Designing a nanobody against a phage capsid protein

The target is a phage capsid protein from Alphaproteobacteria: MTVGHYASAVTSSAVMELLKPFDPRIVGTLPLGIAVPGSDIDIVCHALDPNAFAEIVWTHYQSADDFVLYRWAKGTRPAIARFVWDGWPFELFGDLRPVDLQQGWIHFEVERRLLALDDGRLRRAVGRLRADGLKTEPAFAAVLGISGDPYRGLLELAAETDAALRARLVACGLG

The starting nanobody, numbered sequentially along its chain, is: DVQLVESGGGLVQPGGSLRLSCAASESIFRGSAMAWYRQGPGEQRELVAVIFSSGYAKYADSVKGRFTISRDNAKNMVYLLMSNLRPEDTAVYYCNRGRKGPWGQGTQVTVSS

The predicted pose of the binder on its target:
């Protein structure tokens, strides 16, 4: 899959324009360039008013294939929508917290920073694990030798400078 | 494997009332926004009301003030209480989580003298 192909579906859905009041940001494997077949278009949002977010999403996407819109029952009770548009699965996530504080954004940012420092070896190793069925964060954690909960481990990595991240890549034989 | 079963329709006089029920599988219903649609003779299927998981509801202008959508999350049920029915409310009524299928068989509401 190419960046241009999924970007066409983002444009035709008008999702970024529609959700502009909610600070929408595309995250996940497609903008990272490590997607596998069937990867979805993930968009995280700051939905201080989750009913307003849900109403706008319902109004514009209720006719899309496989459309579902629900609130997660726990935590901040984020609003979640899934649907298919132009053959692409979308997931929209609206949370009370600003996007910069959301785990999905923090994971995306550290992954993007690591891939930007990489000469291709990290990308290839993560790609092999992803093809074998691992989720993104576990794949990064395995390649980087991070023990314990991969999701927490990558959150901790996000606090490190690019210099420290580069040193970590070198130590793993990836730099 | 989605199961949507509508019931509660019937023949009613103008000004009358009916309560429609929708049973949905737990995998579809739990947490999801649910809606009632209707399709009159020779017409396209149109949105009547939607209820979000929070209980917040919205209505088509043609039914506002006369219809009430509600949900029972424990029973995976959605309801439509229809009051002050008019002949133009005659239609097959369907429930779903969005406008695309699969659809149940629907329940017929006929408003006539």
């Amino acid at each position: 899959m190419t960046v241009g192909h999924y970007a066409s579906a983002v444009t035709s859905s008008a999702v970024m324009e529609l959700l502009k009041p909610f600070d929408p940001r595309i995250v996940g494997t497609l903008p990272l360039g490590i997607a596998v077949p069937g990867s979805d278009i993930d968009i995280v949002c700051h939905a201080l008013d989750p009913n307003a977010f849900a109403e706008i999403v319902w109004t514009h996407y209720q006719s899309a294939d496989d459309f579902v819109l629900y609130r997660w029952a726990k935590g901040t009770r984020p609003a979640i929508a899934r649907f298919v548009w132009d053959g692409w699965p979308f997931e929209l996530f609206g949370d009370l917290r600003p996007v910069d504080l959301q785990q999905g954004w923090i994971h995306f940012e550290v992954e993007r920073r690591l891939l930007a420092l990489d000469d291709g070896r990290l990308r290839r190793a993560v790609g092999r694990l992803r093809a074998d069925g691992l989720k993104t964060e576990p794949a990064f954690a395995a390649v980087l030798g991070i023990s314990g909960d991969p999701y927490r481990g990558l959150l901790e990595l996000a606090a490190e400078t690019d210099a420290a991240l580069r040193a970590r890549l070198v130590a793993c034989g990836l730099g | 494997d989605v199961q949507l079963v509508e019931s509660g329709g019937g023949l009613v006089q103008p000004g009358g009332s009916l309560r429609l029920s929708c049973a949905a599988s737990e995998s579809i219903f739990r947490g999801s926004a649910m809606a009632w649609y209707r399709q009159g003779p020779g017409e396209q299927r149109e949105l009547v009301a939607v209820i979000f998981s929070s209980g917040y509801a919205k209505y088509a202008d043609s039914v506002k003030g006369r219809f009430t959508i509600s949900r029972d999350n424990a029973k995976n049920m959605v309801y439509l209480l229809m009051s002050n029915l008019r002949p133009e409310d005659t239609a097959v009524y369907y429930c779903n989580r969005g406008r695309k299928g699969p659809w149940g068989q629907g329940t017929q509401v006929t408003v006539s003298s």

All structures and binding effects described here are computed predictions, and none has been measured.

What happens when the starting design takes S32W in CDR1 and K100R in CDR3? It is expected to become a weaker binder. Originally, S32 only grazes the target's strand at V68, L69 and Y70, while K100 lies against target S63 and forms a salt bridge with D65. Arginine keeps that positive charge, whereas tryptophan adds considerable bulk. The variant cannot be placed reliably on the target, so neither mutation can be singled out. The starting design remains the running best.

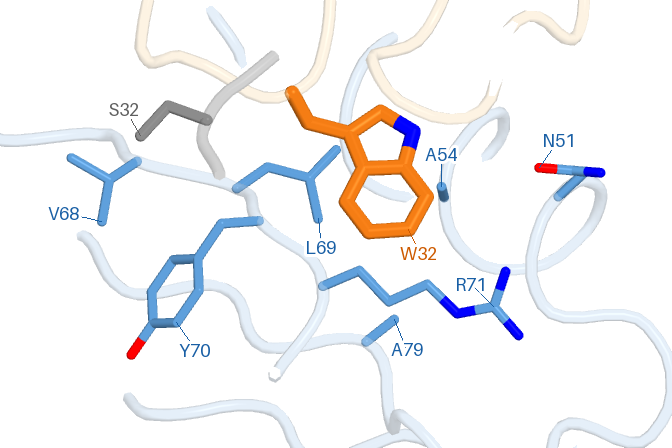
S32W beside target V68, L69, Y70 and R71, with the old side chain gray, the new one orange and target residues blue. The close-ups each come from a single predicted structure, whose polar contacts are dashed; the text goes by what most predictions agree on, which may be fewer bonds.

How does K100R fare when paired with G31Y in CDR1? This pair is expected to give a stronger binder. Where G31 only brushed target Y70 and R71, Y31 makes a backbone-to-backbone hydrogen bond with R71 and rests against A73. R100 keeps the salt bridge to target D65, lies against that residue and hydrogen bonds to the backbone of S63. A ring offers surface that glycine lacks, and arginine offers more hydrogen bond donors than lysine, so either could contribute. Both mutations enter the running best.

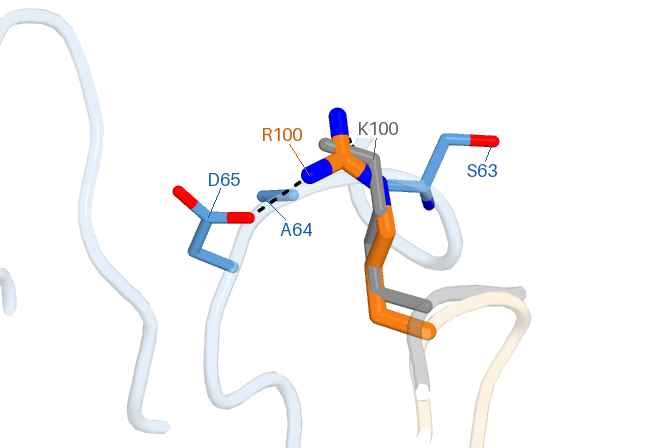
K100R with target S63, A64 and D65.

What follows from adding S32W and A35P, both in CDR1? A much weaker binder is expected. In the running best, S32 skims target V68 to Y70 and A35 sits against the helix residue W58. The variant has no dependable bound structure. Proline might disturb the nanobody's backbone, but this trial cannot separate its effect from that of tryptophan. Neither mutation is kept.

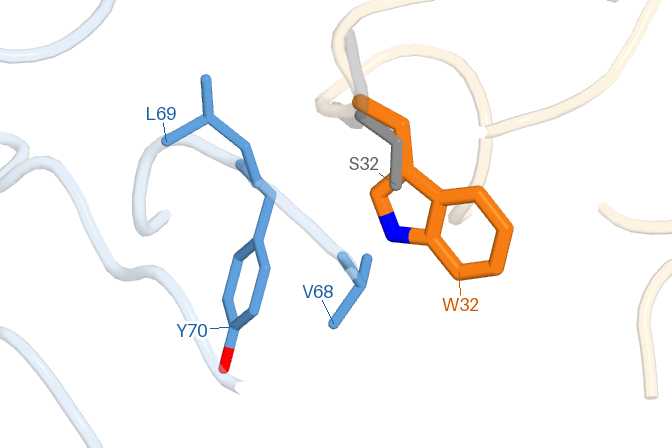
S32W with target V68, L69 and Y70.

Consider V50M and S54N in CDR2: what do they do? Together they are expected to make a far weaker binder. V50 provides a compact hydrophobic contact with target W58, and S54 hydrogen bonds to N51 on the same helix. Each replacement keeps the general chemistry but is longer. Crowding against the helix is plausible, though the variant's placement is too uncertain to show it. The running best stands.

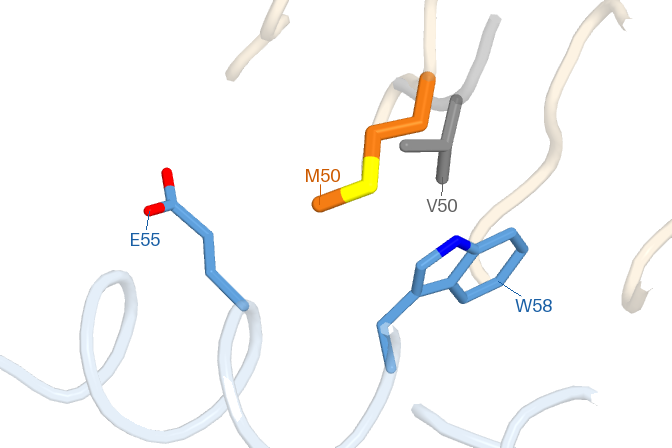
V50M with target E55 and W58.

What is the effect of R97Y alone, in CDR3? The expected result is a weaker binder. R97 leans on target V68, a contact that arginine's flexible hydrocarbon stem can supply. With tyrosine, no convincing complex emerges. A rigid ring may fit less well here, or the lost charge may matter. R97 stays.

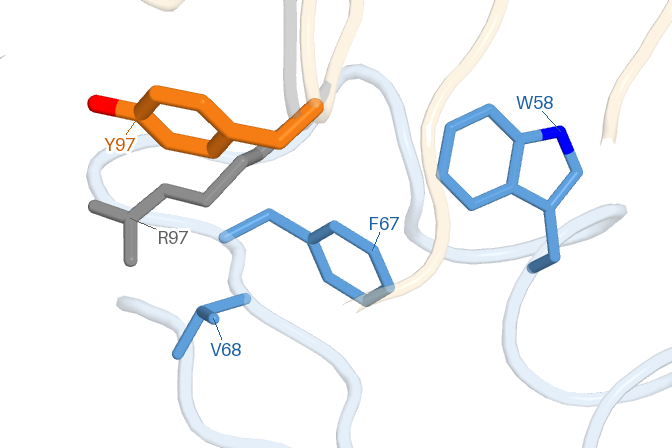
R97Y with target W58, F67 and V68.

And what about A35P by itself? This variant is expected to be a much weaker binder. The small methyl group of A35 meets target W58, and the proline version finds no reliable binding position. Proline removes a backbone hydrogen bond donor and fits poorly within a beta strand, so it may distort this part of the nanobody. It is enough to account for the large setback seen when it accompanied S32W. Alanine is retained.

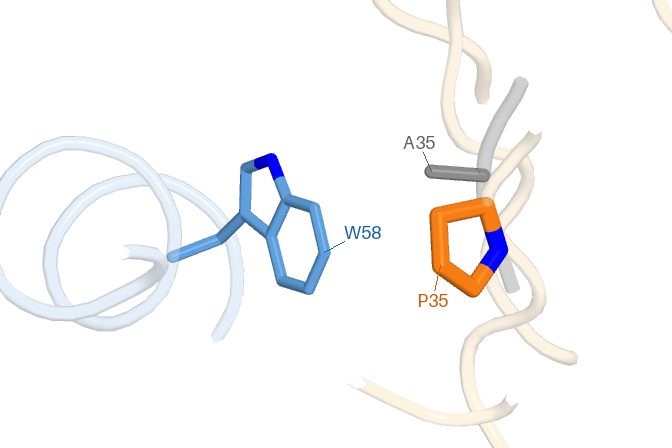
A35P with target W58.

Where do S32Q in CDR1 and F52W in CDR2 lead? They lead to what is expected to be a far weaker binder. S32 has little contact to lose, but F52 nestles among target A54, W58 and L69, spanning helix and strand. Tryptophan may be too large for that hydrophobic patch. With an unresolved binding mode and glutamine introduced alongside, this remains an inference. Both mutations are dropped.

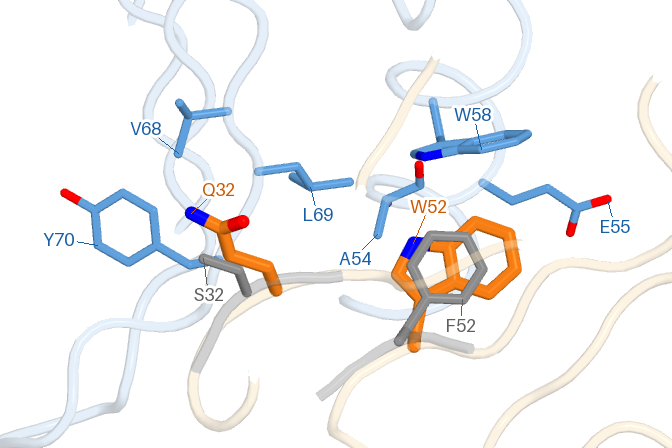
F52W and S32Q with target A54, E55, W58, V68, L69 and Y70.

How do the CDR2 neighbors F52Y and S53H affect the design? A much weaker binder is the expectation. Tyrosine adds a hydroxyl to the ring that meets target A54, W58 and L69, and histidine replaces a serine that only lightly meets R71. A hydroxyl buried without a partner would be costly, but no trustworthy complex is available to check this. The running best is unchanged.

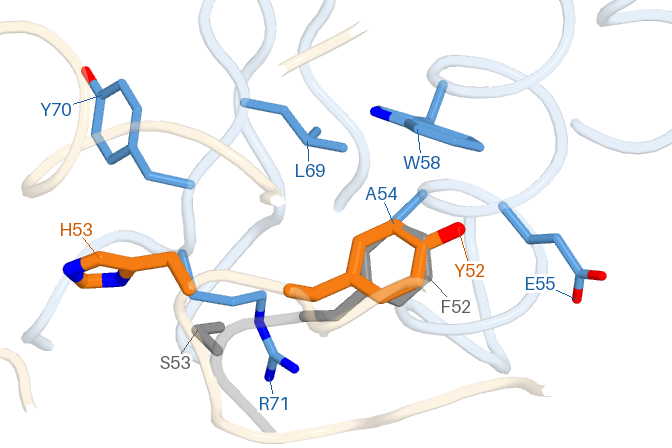
F52Y and S53H with target A54, E55, W58, L69, Y70 and R71.

What if F52Y comes with G98R in CDR3? This design is also expected to be a far weaker binder, and its position on the target is uncertain. G98 lies at the fringe of target W58, Q62 and F67, where a long charged side chain may lack room. The recurrence of F52Y casts suspicion on the hydroxyl, although G98R could be harmful in its own right. Neither is carried forward.

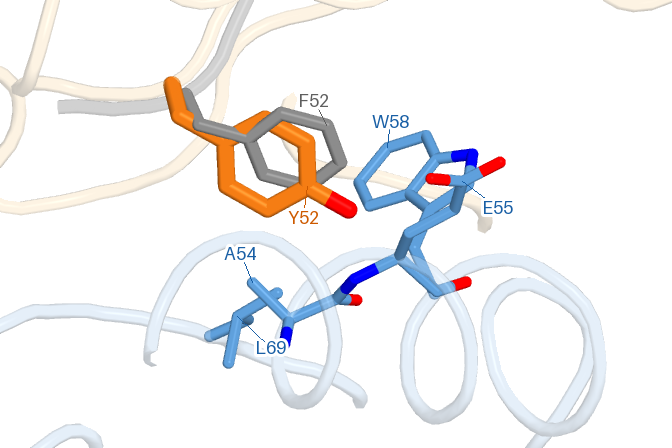
F52Y with target A54, E55, W58 and L69, the variant being laid onto the earlier design's pose.

What comes of S53T and Y56F in CDR2 with G101P in CDR3? The combination is expected to be a stronger binder. T53 grazes target L69 to R71, where serine grazed only R71. F56 keeps tyrosine's contact with target N51 but loses its hydrogen bond to E55. Position 101 has no steady target contact before or after, though proline may stiffen the loop.

Elsewhere, the binder's Y31 moves its backbone hydrogen bond from target R71 to L69 and trades contact with A73 for Y70. Binder A33 loses its backbone bond to L69, and framework L47 comes against target W58. These exchanges do not clearly explain the gain or credit any one mutation. All three join the running best.

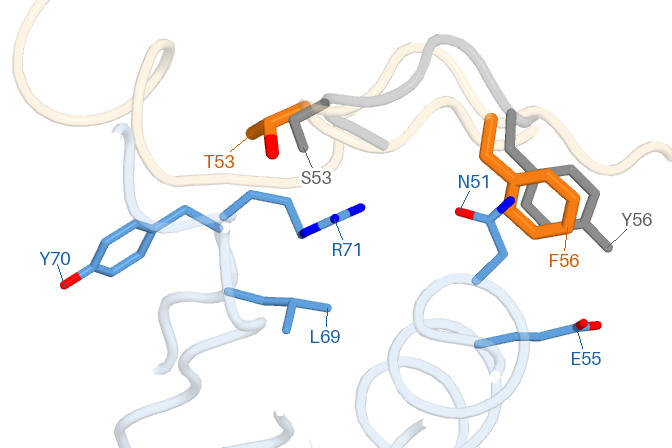
Y56F and S53T with target N51, E55, L69, Y70 and R71.

How does CDR2 respond to F52W, T53W and F56Y together? The design is expected to be a much weaker binder. F52 had been lying against target A54, E55, W58 and L69, with T53 at the strand's edge and F56 against N51. The new complex is ill defined. Since tyrosine at 56 was tolerated earlier, the adjacent tryptophans are the likelier cause, perhaps through crowding. None of these mutations is kept.

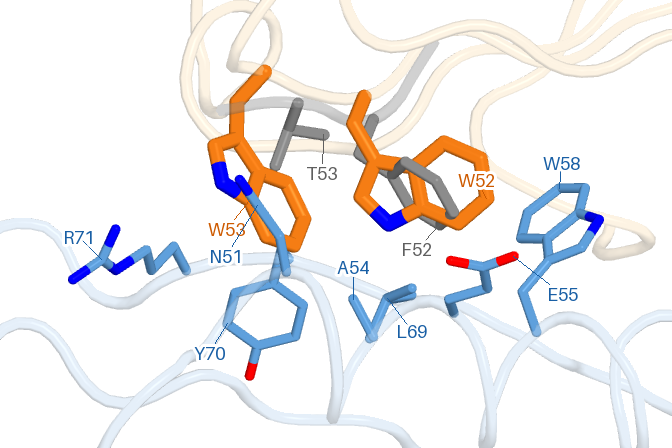
F52W and T53W with target N51, A54, E55, W58, L69, Y70 and R71.

What does F56N do on its own in CDR2? It is expected to produce a far stronger binder. The ring's contact with target N51 gives way to a hydrogen bond between the asparagine and E55, and the nanobody shifts on the target. Binder Y31 returns to target R71 and A73, leaving L69 and Y70, while A33 recovers its backbone bond with L69. Framework Y37 loses its hydrogen bond to target Q62.

Tyrosine at 56 also bonded to E55, so that bond alone is unlikely to be the explanation. A short polar side chain may satisfy the glutamate while letting CDR1 settle along the strand. N56 becomes part of the running best.

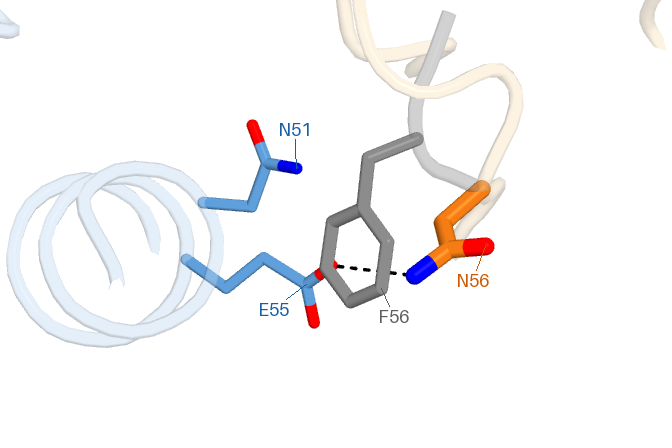
F56N with target N51 and E55.

What does S32W alone do in this setting? It is expected to leave the design about as strong a binder as before. Serine only skimmed target L69 and Y70, whereas tryptophan lies against V68 and Y70. Meanwhile, binder R100 loses the hydrogen bonds it has by now formed with the backbone of target D66 and F67. The gain and loss may cancel. Tryptophan can evidently fit here in this design, but the running best keeps serine.

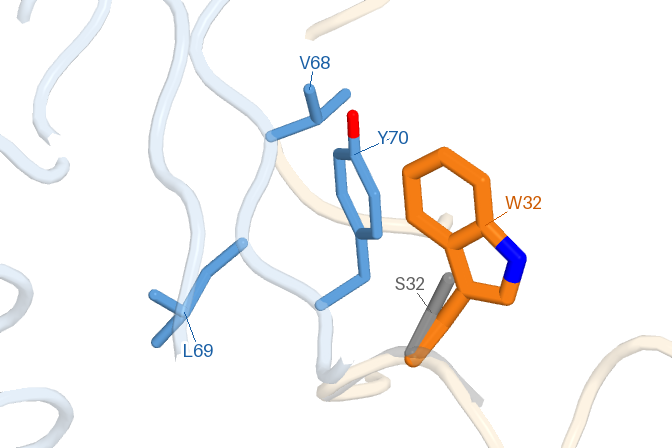
S32W with target V68, L69 and Y70.

What results from S32R and A33S in CDR1 plus F52W? A far weaker binder is expected. S32 is peripheral, but A33 and F52 both touch target W58 and L69, and A33 also pairs with the backbone of L69. The mutations bring polarity and bulk to this hydrophobic spot and a charge beside it. No reliable complex shows which matters most, and all are discarded.

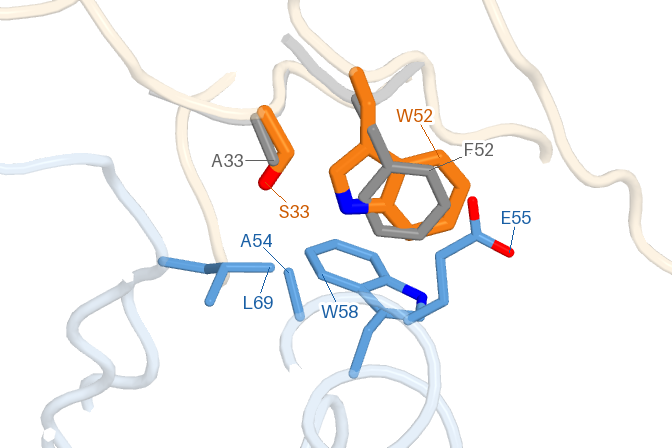
F52W and A33S with target A54, E55, W58 and L69, the variant being laid onto the earlier design's pose.

How do Y31L, A33L and N56F play out? They are expected to yield a much weaker binder, whose placement is unclear. The design gives up the Y31 ring that meets target A73 and R77, enlarges A33 beside W58 and L69, and removes the side chain that bonds to E55. N56F reverses a large predicted gain, so it probably contributes, while the leucines' effects remain unknown. The running best holds.

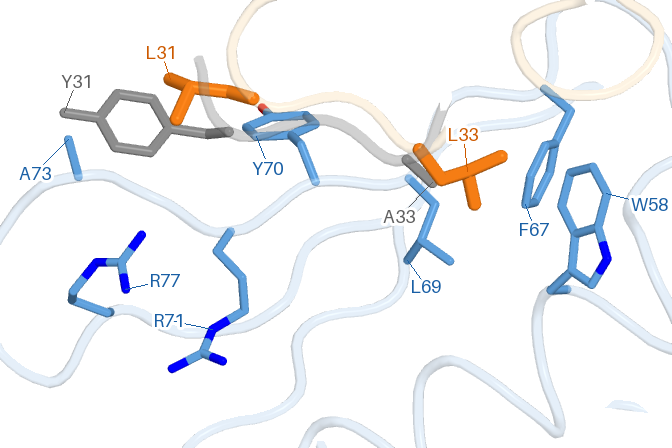
Y31L and A33L with target W58, F67, L69, Y70, R71, A73 and R77.

What about N56L in CDR2 with R97I in CDR3? Here the expectation is a far weaker binder. L56 touches target E55 but cannot hydrogen bond to it through its side chain, and I97 touches V68 as arginine did. Binder L47, S54 and K58 also lose contact with target Q62, N51 and E55, respectively. Leucine is close to asparagine in size, which suggests that polarity matters at 56, although R97I may share the blame. Neither mutation is adopted.

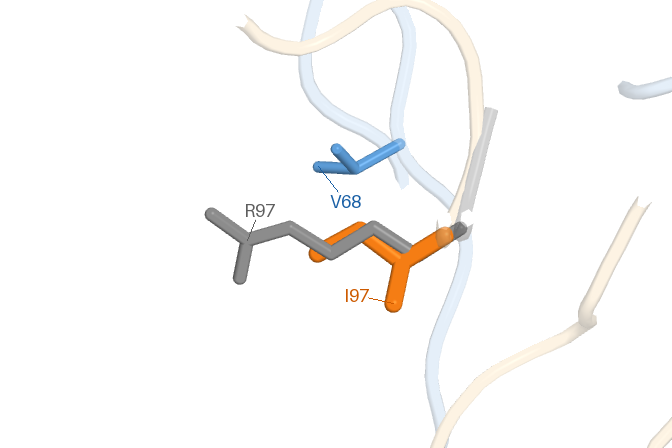
R97I with target V68.

What happens with A33V, F52Y and R100K, one in each CDR? The variant is expected to be a much weaker binder. A33 and F52 both adjoin target W58 and L69, where added branching or a hydroxyl may fit poorly. R100 lies along target D66 and V68 and hydrogen bonds to the backbone of D66 and F67. It also sits near the like-charged target R82, and lysine would keep that positive charge. Without a credible bound structure the effects cannot be separated, and the running best stays.

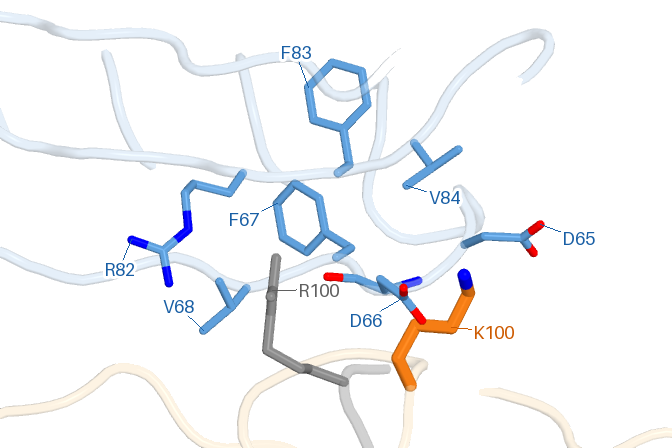
R100K with target D65, D66, F67, V68, R82 and F83, the variant being laid onto the earlier design's pose.

The best design overall carries G31Y, S53T, Y56N, K100R and G101P. It has a confidently predicted interface and is expected to be a far stronger binder than the start. Its sequence is: DVQLVESGGGLVQPGGSLRLSCAASESIFRYSAMAWYRQGPGEQRELVAVIFTSGNAKYADSVKGRFTISRDNAKNMVYLLMSNLRPEDTAVYYCNRGRRPPWGQGTQVTVSS

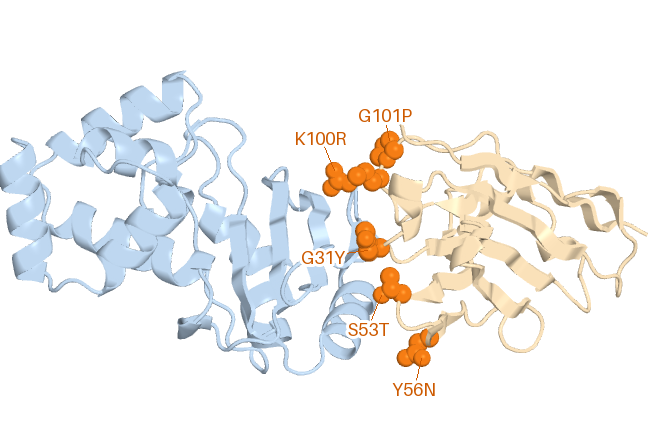
The whole final complex, with the target pale blue, the binder pale orange and side chains that differ from the start as orange spheres.

The predictions favor a close hydrophobic fit around target W58, supplied by binder A33, A35, L47, V50 and F52, with A33 and F52 also reaching L69. They favor small side chains at 33 and 35 and phenylalanine at 52. Every variant that changes 33, 50 or 52 is predicted to fare much worse, though always alongside other mutations. Along the target's helix, the clearest preference is for a short polar residue, asparagine, at binder position 56 facing E55, flanked by S54 against target N51 and K58 against E55.

The favored design also uses backbone hydrogen bonds, from binder Y31 and A33 to target R71 and L69, and from binder R99 and R100 to target F67. It keeps an aromatic ring at 31 against target A73 and R77, and arginines at 97 and 100 along target V68. Added bulk at 32 brings no predicted benefit. The predictions argue against proline at 35, tyrosine at 97 and a nonpolar side chain at 56, and more tentatively against extra bulk or polarity around target W58 and L69.